# Mutations in a minibinder against a VapC family toxin

The target is a bacterial VapC family toxin from a type II toxin-antitoxin system.

Target sequence: MNYLIDTDVLIDWLRGKKTVLRFFQETKGVLYYSSITRKELLVGCNNISEKERILNLLRTMRIVRVDPVIALKASEFLNKYPNNPLYKSDSLIAATACVKKCFL

Starting binder: QRYSFAYVLEMAERNPDFRREILRAKSYSDFERLLRKYGIPASRGLRLAAMVIHERVEEEESQ

Here is the predicted structure of the unmutated complex.
Amino acid sequence: MNYLIDTDVLIDWLRGKKTVLRFFQETKGVLYYSSITRKELLVGCNNISEKERILNLLRTMRIVRVDPVIALKASEFLNKYPNNPLYKSDSLIAATACVKKCFL
Amino acid sequence: QRYSFAYVLEMAERNPDFRREILRAKSYSDFERLLRKYGIPASRGLRLAAMVIHERVEEEESQ
């Protein structure tokens, strides 16, 4: 079972949330993260120690870059739901999960 | 956690009413209402899960 790990899960990991720590210890599937997620975390992080912790965790996972197929799917989500508070990052994460057939 | 992507996916696979309703969802707020109707927390993550699962159901029904 393949998982796409988003920003909120990685923040919970930094905060030591026990359910998230157990998930990373027990999962047997492939863990993915989006290049957008890495960018969001590193841009928002002012602490070099937190940056190193995040980068070390991400090394154990597989990156998914935003390619043209994912970008097109994300655009379709934004057009499909124009009146809702669907942020661009949410559309990209959802599109990545759809294209890669990952659990969120 | 009891409520996860897998939980919502199983609902769409095993509950015909839920499956029909998630397929008919037309807005992001529709996913929030659907989750609440079935007693599922309408967190941001679970609303995104419902949106992704909607896409899977649409693909299945179009084949």

All structures and binding outcomes below are computational predictions rather than laboratory measurements.

## p.Glu55Ala

The p.Glu55Ala variant ranks lower than the starting design, which remains the incumbent. Binder Glu55, in helix 4, forms salt bridges with target Lys73 and Lys80 and lies against Phe77 and Cys98. With alanine, the complex cannot be modelled reliably, probably because a methyl group supplies neither the charge nor the reach.

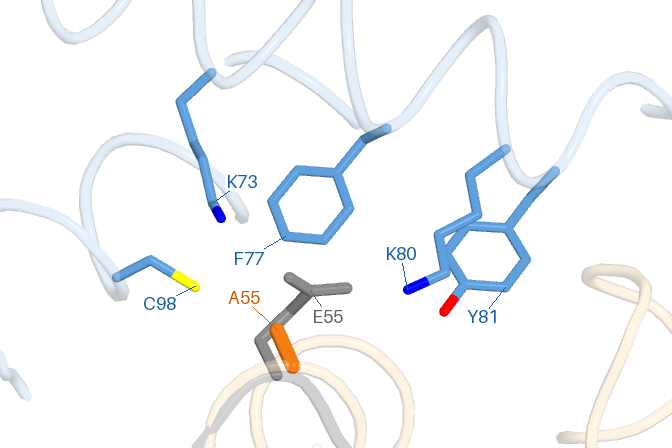
Close-up of p.Glu55Ala with target Lys73, Phe77, Lys80 and Cys98, showing the old side chain in gray, the new one in orange and target residues in blue. Throughout, dashed lines are the polar contacts of just the one model drawn; the text goes by what most predictions agree on, which may be fewer bonds.

## p.Leu9Pro + p.Leu48Met

This pair is predicted to strengthen binding and becomes the incumbent. In binder helix 1, Pro9 keeps leucine's contact with target Phe103. In helix 4, Leu48 touches only target Asp90, whereas the longer, flexible Met48 also reaches Ile93 and Leu104, plausibly filling a hydrophobic patch.

The binder also repositions: its Phe5 moves from target Phe103 and Leu104 to Phe23, and its Ile53 meets Phe103 as its Ala6 leaves. Neither mutation can be credited alone.

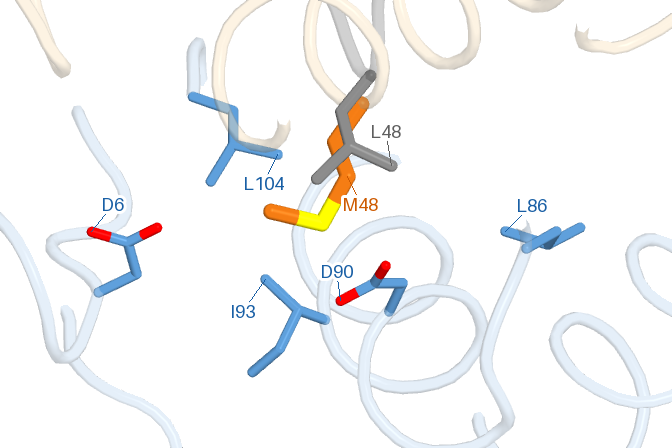
Close-up of p.Leu48Met with target Leu86, Asp90, Ile93 and Leu104.

## p.Pro9Asn + p.Arg56Leu

Computed binding drops sharply with p.Pro9Asn + p.Arg56Leu. Both original binder residues rest against target Phe103, and Arg56, in helix 4, hydrogen-bonds to the target backbone at Cys102. The variant has no dependable placement. Leucine's side chain cannot donate that bond, and polar asparagine may suit the aromatic surface poorly.

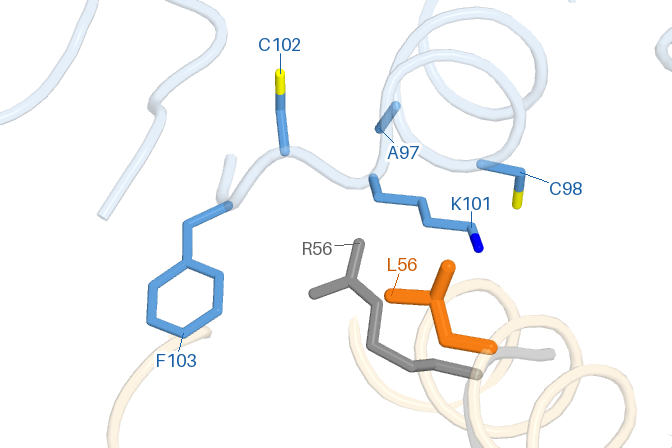
Close-up of p.Arg56Leu with target Cys98, Lys101, Cys102 and Phe103.

## p.Phe5His + p.Lys26Tyr

These two loop mutations are predicted to be strongly deleterious. In the incumbent, binder Phe5 lies against target Phe23, while binder Lys26 only grazes target Tyr81. The variant's binding mode is uncertain. Histidine may be too polar for the Phe23 surface, but the added tyrosine could also be responsible.

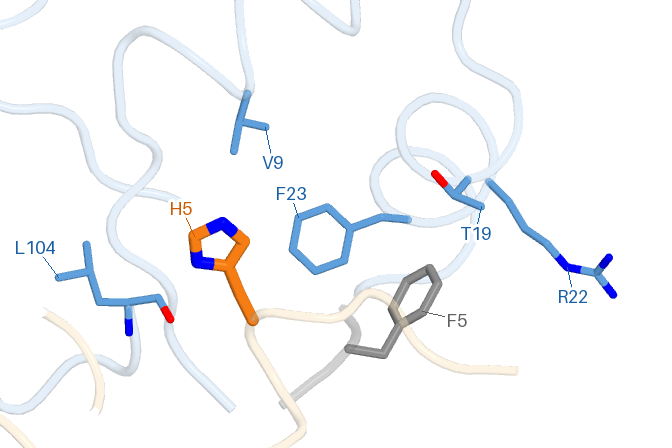
Close-up of p.Phe5His, superposed on the earlier design's pose, with target Val9, Thr19, Phe23 and Leu104.

## p.Arg56Val

On its own, p.Arg56Val ranks far lower and yields no reliable complex. Short, branched valine probably cannot reproduce the way binder Arg56 both covers target Phe103 and reaches the Cys102 backbone. It is also less favorable in a helix.

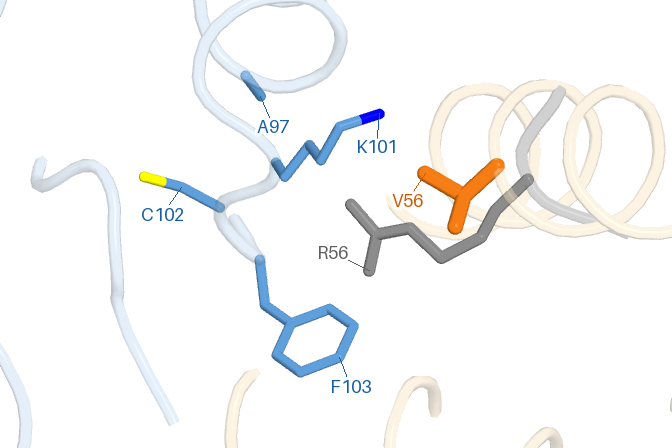
Close-up of p.Arg56Val with target Ala97, Lys101, Cys102 and Phe103.

## p.Tyr28Glu + p.Val57Leu

The modelled interface deteriorates with this pair. Binder Tyr28, in helix 3, covers target Tyr81, Pro85 and Leu86. Glu28 instead meets target Asn83 and Asn84, hydrogen-bonding to the latter's backbone, and the binder shifts. Neither residue at binder position 57 makes a persistent target contact. The new polar bond may not compensate for lost aromatic packing, although the mutations are not separated.

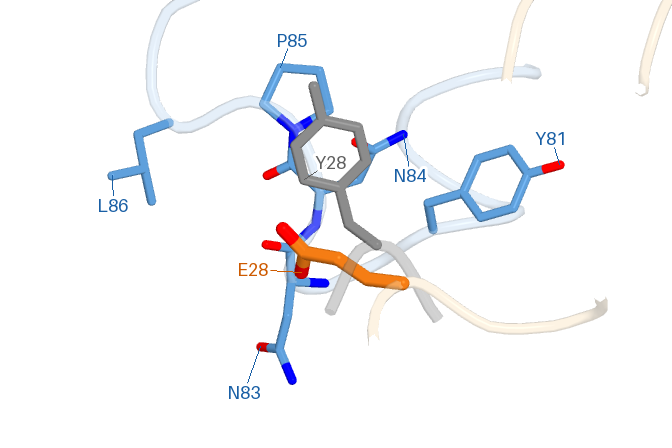
Close-up of p.Tyr28Glu with target Tyr81, Asn83, Asn84, Pro85 and Leu86.

## p.Phe5Ile + p.Arg44Lys

Computed binding goes up with p.Phe5Ile + p.Arg44Lys, and both are carried forward. Binder Ile5 keeps phenylalanine's contact with target Phe23 and adds Tyr3 and Val9, suggesting that a compact, branched side chain fits this hydrophobic site better. Binder Lys44, in helix 4, preserves arginine's salt bridge to target Asp90.

Elsewhere, binder Ala6 gains target Phe23 and binder Met48 gains target Leu86, while binder Glu55 loses its salt bridge to target Lys73. Each mutation's share of the benefit is unresolved.

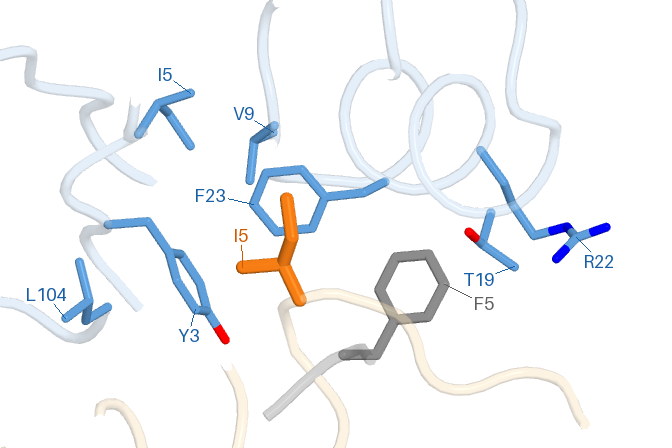
Close-up of p.Phe5Ile with target Tyr3, Val9, Phe23 and Leu104.

## p.Arg56Lys

Replacing Arg56 with lysine is predicted to weaken binding greatly. In the incumbent, this binder arginine lies along target Cys98, Lys101, Cys102 and Phe103 and hydrogen-bonds to the backbone of Lys101 and Cys102. The lysine variant cannot be placed with confidence. Positive charge alone thus appears insufficient, and the flat guanidinium group, with its several donors, probably matters.

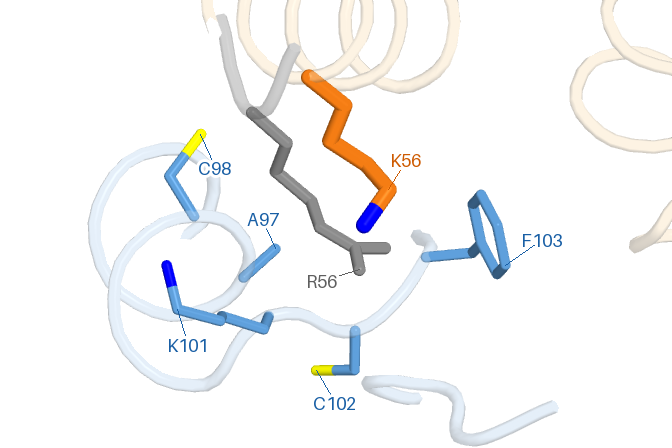
Close-up of p.Arg56Lys with target Cys98, Lys101, Cys102 and Phe103.

## p.Gly45Arg

The p.Gly45Arg variant ranks higher and takes over as the incumbent. Binder Gly45, in helix 4, has no lasting contact with the target, whereas Arg45 reaches target Val9. The gain may come from packing by arginine's aliphatic stem, from a steadier helix once glycine is removed, or from both.

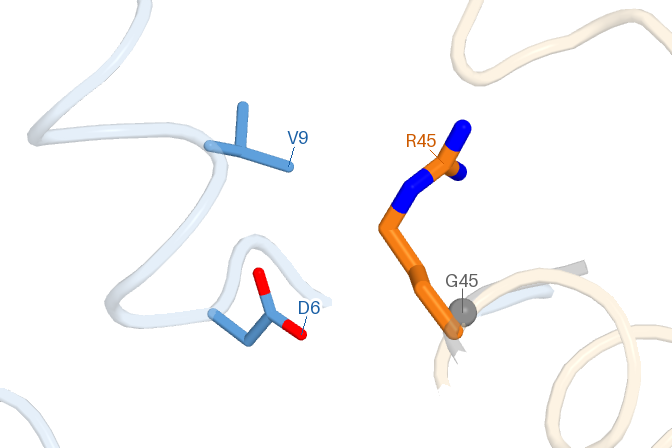
Close-up of p.Gly45Arg with target Asp6 and Val9.

## p.Lys44Arg + p.Arg56Ser

Together these mutations are predicted to be deleterious. Binder Arg44 forms salt bridges with target Asp8 and Asp90, where lysine pairs only with Asp90. However, binder Ser56 merely brushes target Cys98, giving up arginine's backbone bonds and most of its packing, and binder Met48 loses target Leu86. These losses seem to outweigh the extra salt bridge.

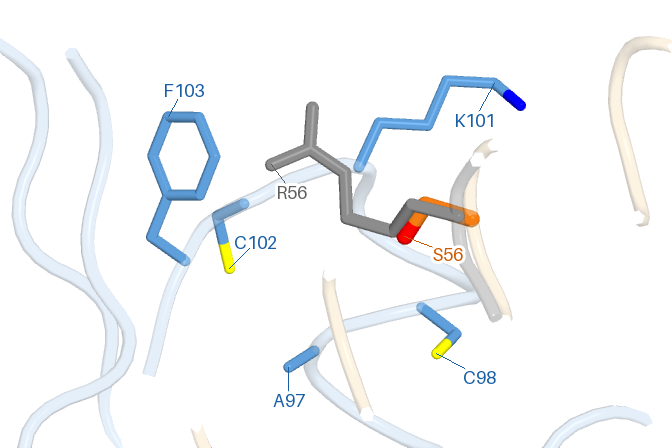
Close-up of p.Arg56Ser with target Cys98, Lys101, Cys102 and Phe103.

## p.His54Phe + p.Glu55Asp

The modelled interface deteriorates markedly with these adjacent helix 4 mutations, and no clear binding mode emerges. Binder His54 only skims target Lys80 and Tyr81, but binder Glu55 forms a salt bridge with the first, hydrogen-bonds to the second and contacts target Phe77. Aspartate keeps the charge but may be too short for this network. The bulkier Phe54 could also contribute.

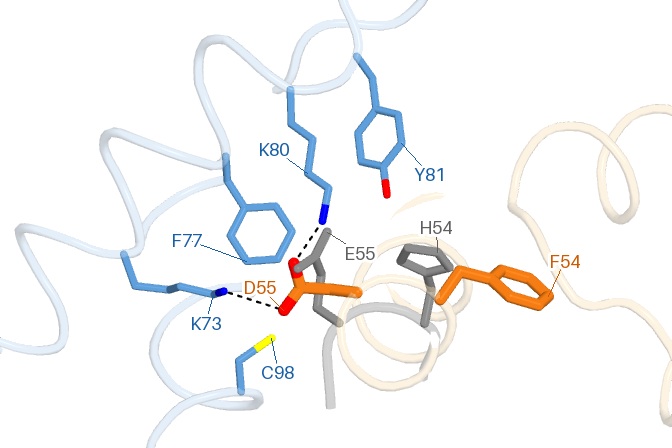
Close-up of p.His54Phe + p.Glu55Asp with target Lys73, Phe77, Lys80 and Tyr81.

## p.Lys26Tyr + p.Lys44Gly

This variant ranks far below the incumbent and lacks a trustworthy model of the complex. Glycine at binder position 44 removes the salt bridge to target Asp90 and may loosen helix 4. Binder Lys26 has only marginal contact with target Tyr81, but both variants carrying Tyr26 fare badly, so the glycine cannot be singled out.

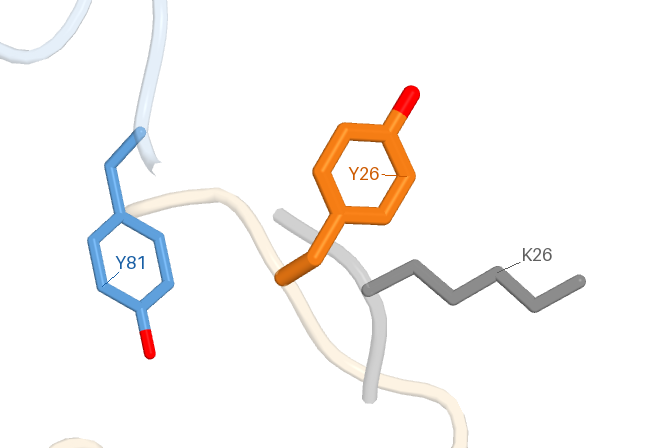
Close-up of p.Lys26Tyr with target Tyr81.

## p.Glu13Leu

The p.Glu13Leu mutation is predicted to be neutral and is not retained. Glutamate and leucine at this position in binder helix 1 both touch target Met1. The contact seems to depend little on charge or hydrophobicity.

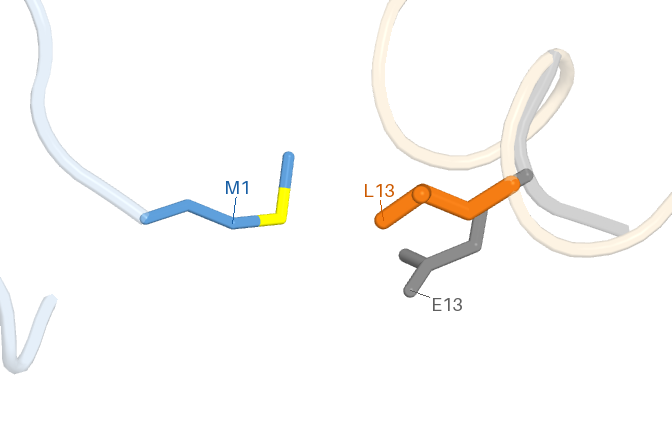
Close-up of p.Glu13Leu with target Met1.

## p.Ile53Met

Computed binding goes down with p.Ile53Met. Either residue at this position in binder helix 4 contacts target Phe103, but the neighbors rearrange. Binder Glu55 loses packing against target Lys80 and Tyr81 while gaining Lys73 and Cys98, binder His54 bonds to target Lys80, and binder Arg56 loses target Cys98. Isoleucine's more rigid shape may seat the helix better, though these mixed changes offer no clear explanation.

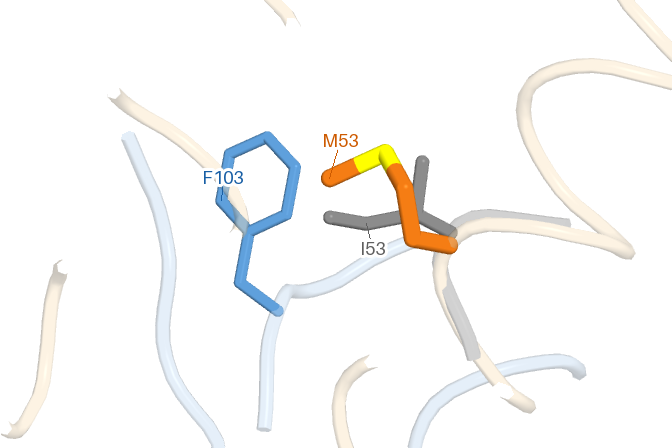
Close-up of p.Ile53Met with target Phe103.

## p.Ile53Asp + p.Glu58Asp

The two aspartates are predicted to weaken binding severely, and the variant's placement is uncertain. Binder Asp53 puts a charge where isoleucine meets the ring of target Phe103, which is probably costly. Shortening binder Glu58, further along helix 4, may also break its salt bridge to target Lys80.

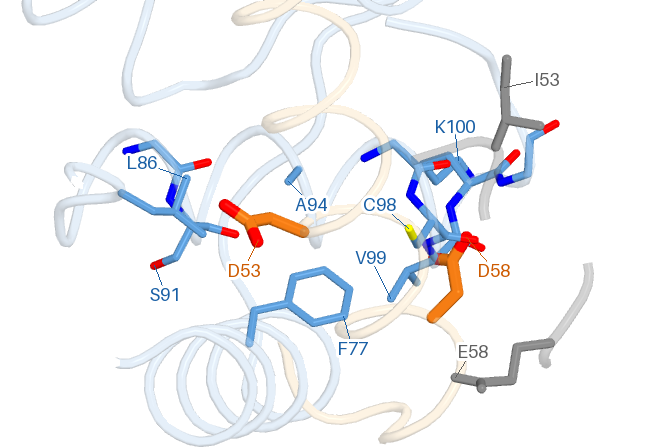
Close-up of p.Ile53Asp + p.Glu58Asp, superposed on the earlier design's pose, with target residues including Phe77, Ala94, Cys98 and Lys101.

## p.Glu59Gln

The p.Glu59Gln variant ranks about level with the incumbent, which stays in place. Binder Glu59, in helix 4, forms a salt bridge with target Lys73, and glutamine substitutes a hydrogen bond. A neutral polar partner appears sufficient here.

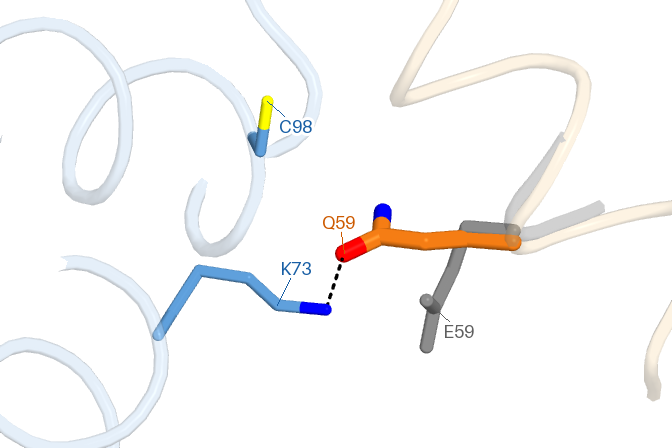
Close-up of p.Glu59Gln with target Lys73 and Cys98.

## p.Tyr28Trp + p.Arg56Tyr

Computed binding falls steeply with this pair. Binder Trp28 keeps tyrosine's contacts with target Asn84 and Pro85 but trades Tyr81 for Leu86. Binder Tyr56 touches the same target residues as arginine and hydrogen-bonds to the backbone at Ala97 and Cys102, rather than Lys101 and Cys102. Binder Glu55 loses packing against target Lys80 and Tyr81 but regains the Lys73 salt bridge. With so much preserved, the contacts do not explain the size of the drop.

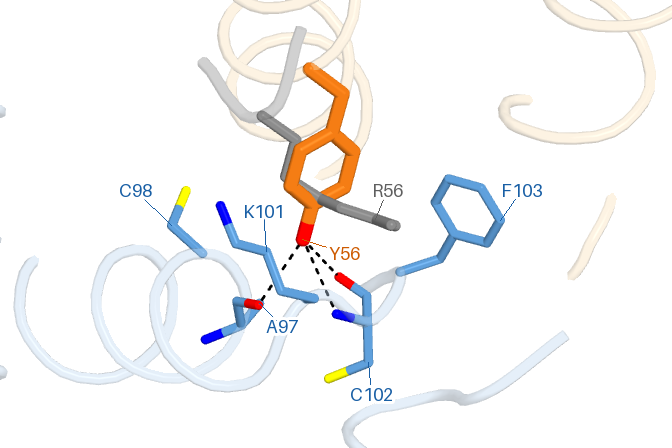
Close-up of p.Arg56Tyr with target Ala97, Cys98, Lys101, Cys102 and Phe103.

## p.Ile5Phe + p.Arg56Ser

This combination is predicted to be highly deleterious. Binder Phe5 keeps isoleucine's contacts with target Val9 and Phe23 but loses Tyr3, and binder Ser56 has no stable target contact. The drop exceeds that of the earlier Ser56 variant, consistent with a preference for Ile5, although that variant also differs at position 44.

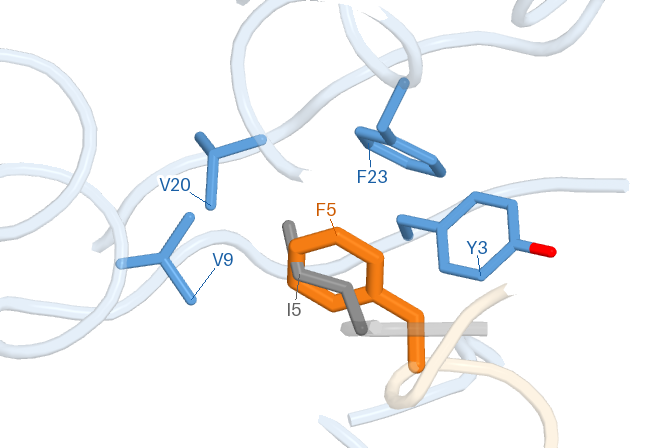
Close-up of p.Ile5Phe with target Tyr3, Val9, Val20 and Phe23.

## p.Ser4Leu + p.Ala6Ile

The p.Ser4Leu + p.Ala6Ile variant ranks much lower and gives no convincing complex. Binder Ser4, in a loop, makes no consistent target contact, while binder Ala6, in helix 1, sits against target Tyr3 and Phe23. Isoleucine may crowd these rings, or losing serine may unsettle the start of the helix.

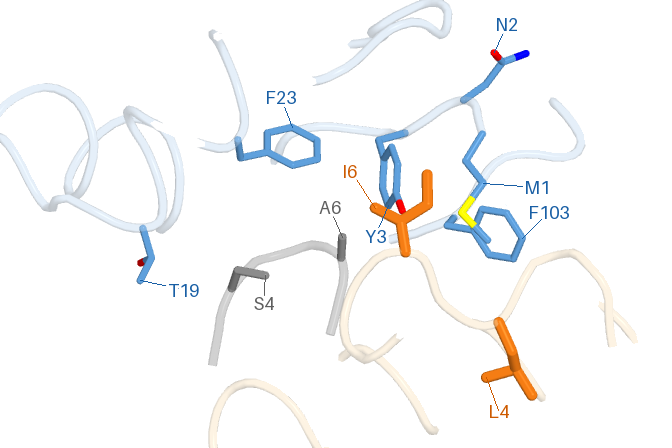
Close-up of p.Ser4Leu + p.Ala6Ile, superposed on the earlier design's pose, with target Met1, Tyr3, Phe23 and Phe103.

## The final design and the target's preferences

The best design carries p.Phe5Ile + p.Leu9Pro + p.Arg44Lys + p.Gly45Arg + p.Leu48Met. It ranks far higher than the starting binder, and its interface is predicted with confidence.

Final binder: QRYSIAYVPEMAERNPDFRREILRAKSYSDFERLLRKYGIPASKRLRMAAMVIHERVEEEESQ

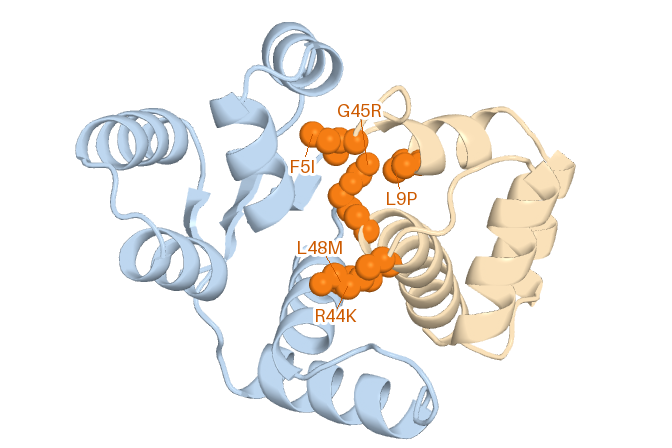
The whole final complex, with the target in pale blue, the binder in pale orange and side chains that differ from the start as orange spheres.

The predictions favor an interface built mainly on binder helix 4. Its Met48, Met51 and Val52 cover a largely hydrophobic target surface that includes Phe77, Leu86, Ile93, Ala94 and Leu104, while its Ile53 meets target Phe103. Long, charged binder side chains flank this core: Lys44 pairs with target Asp90, Arg45 reaches target Val9, Glu55 and Glu58 engage target Lys80, and Arg56 bonds to the target backbone at Lys101 and Cys102.

Beyond that helix, the models favor binder Ile5 and a small Ala6 against target Tyr3 and Phe23, Pro9 against target Phe103, and Tyr28 over the target loop from Tyr81 to Pro85. Several of these preferences rest on paired mutations, and those for Met51 and Val52 on contacts alone. Binder positions 13 and 59 each tolerate the one substitution tried.

The predictions argue most firmly against replacing binder Arg56, even with lysine. They also disfavor shortening Glu55, swapping Ile53 for methionine and, more tentatively, removing the positive charge at position 44, placing tyrosine at position 26, or putting polar side chains against target Phe23 and Phe103 at binder positions 5, 9 and 53.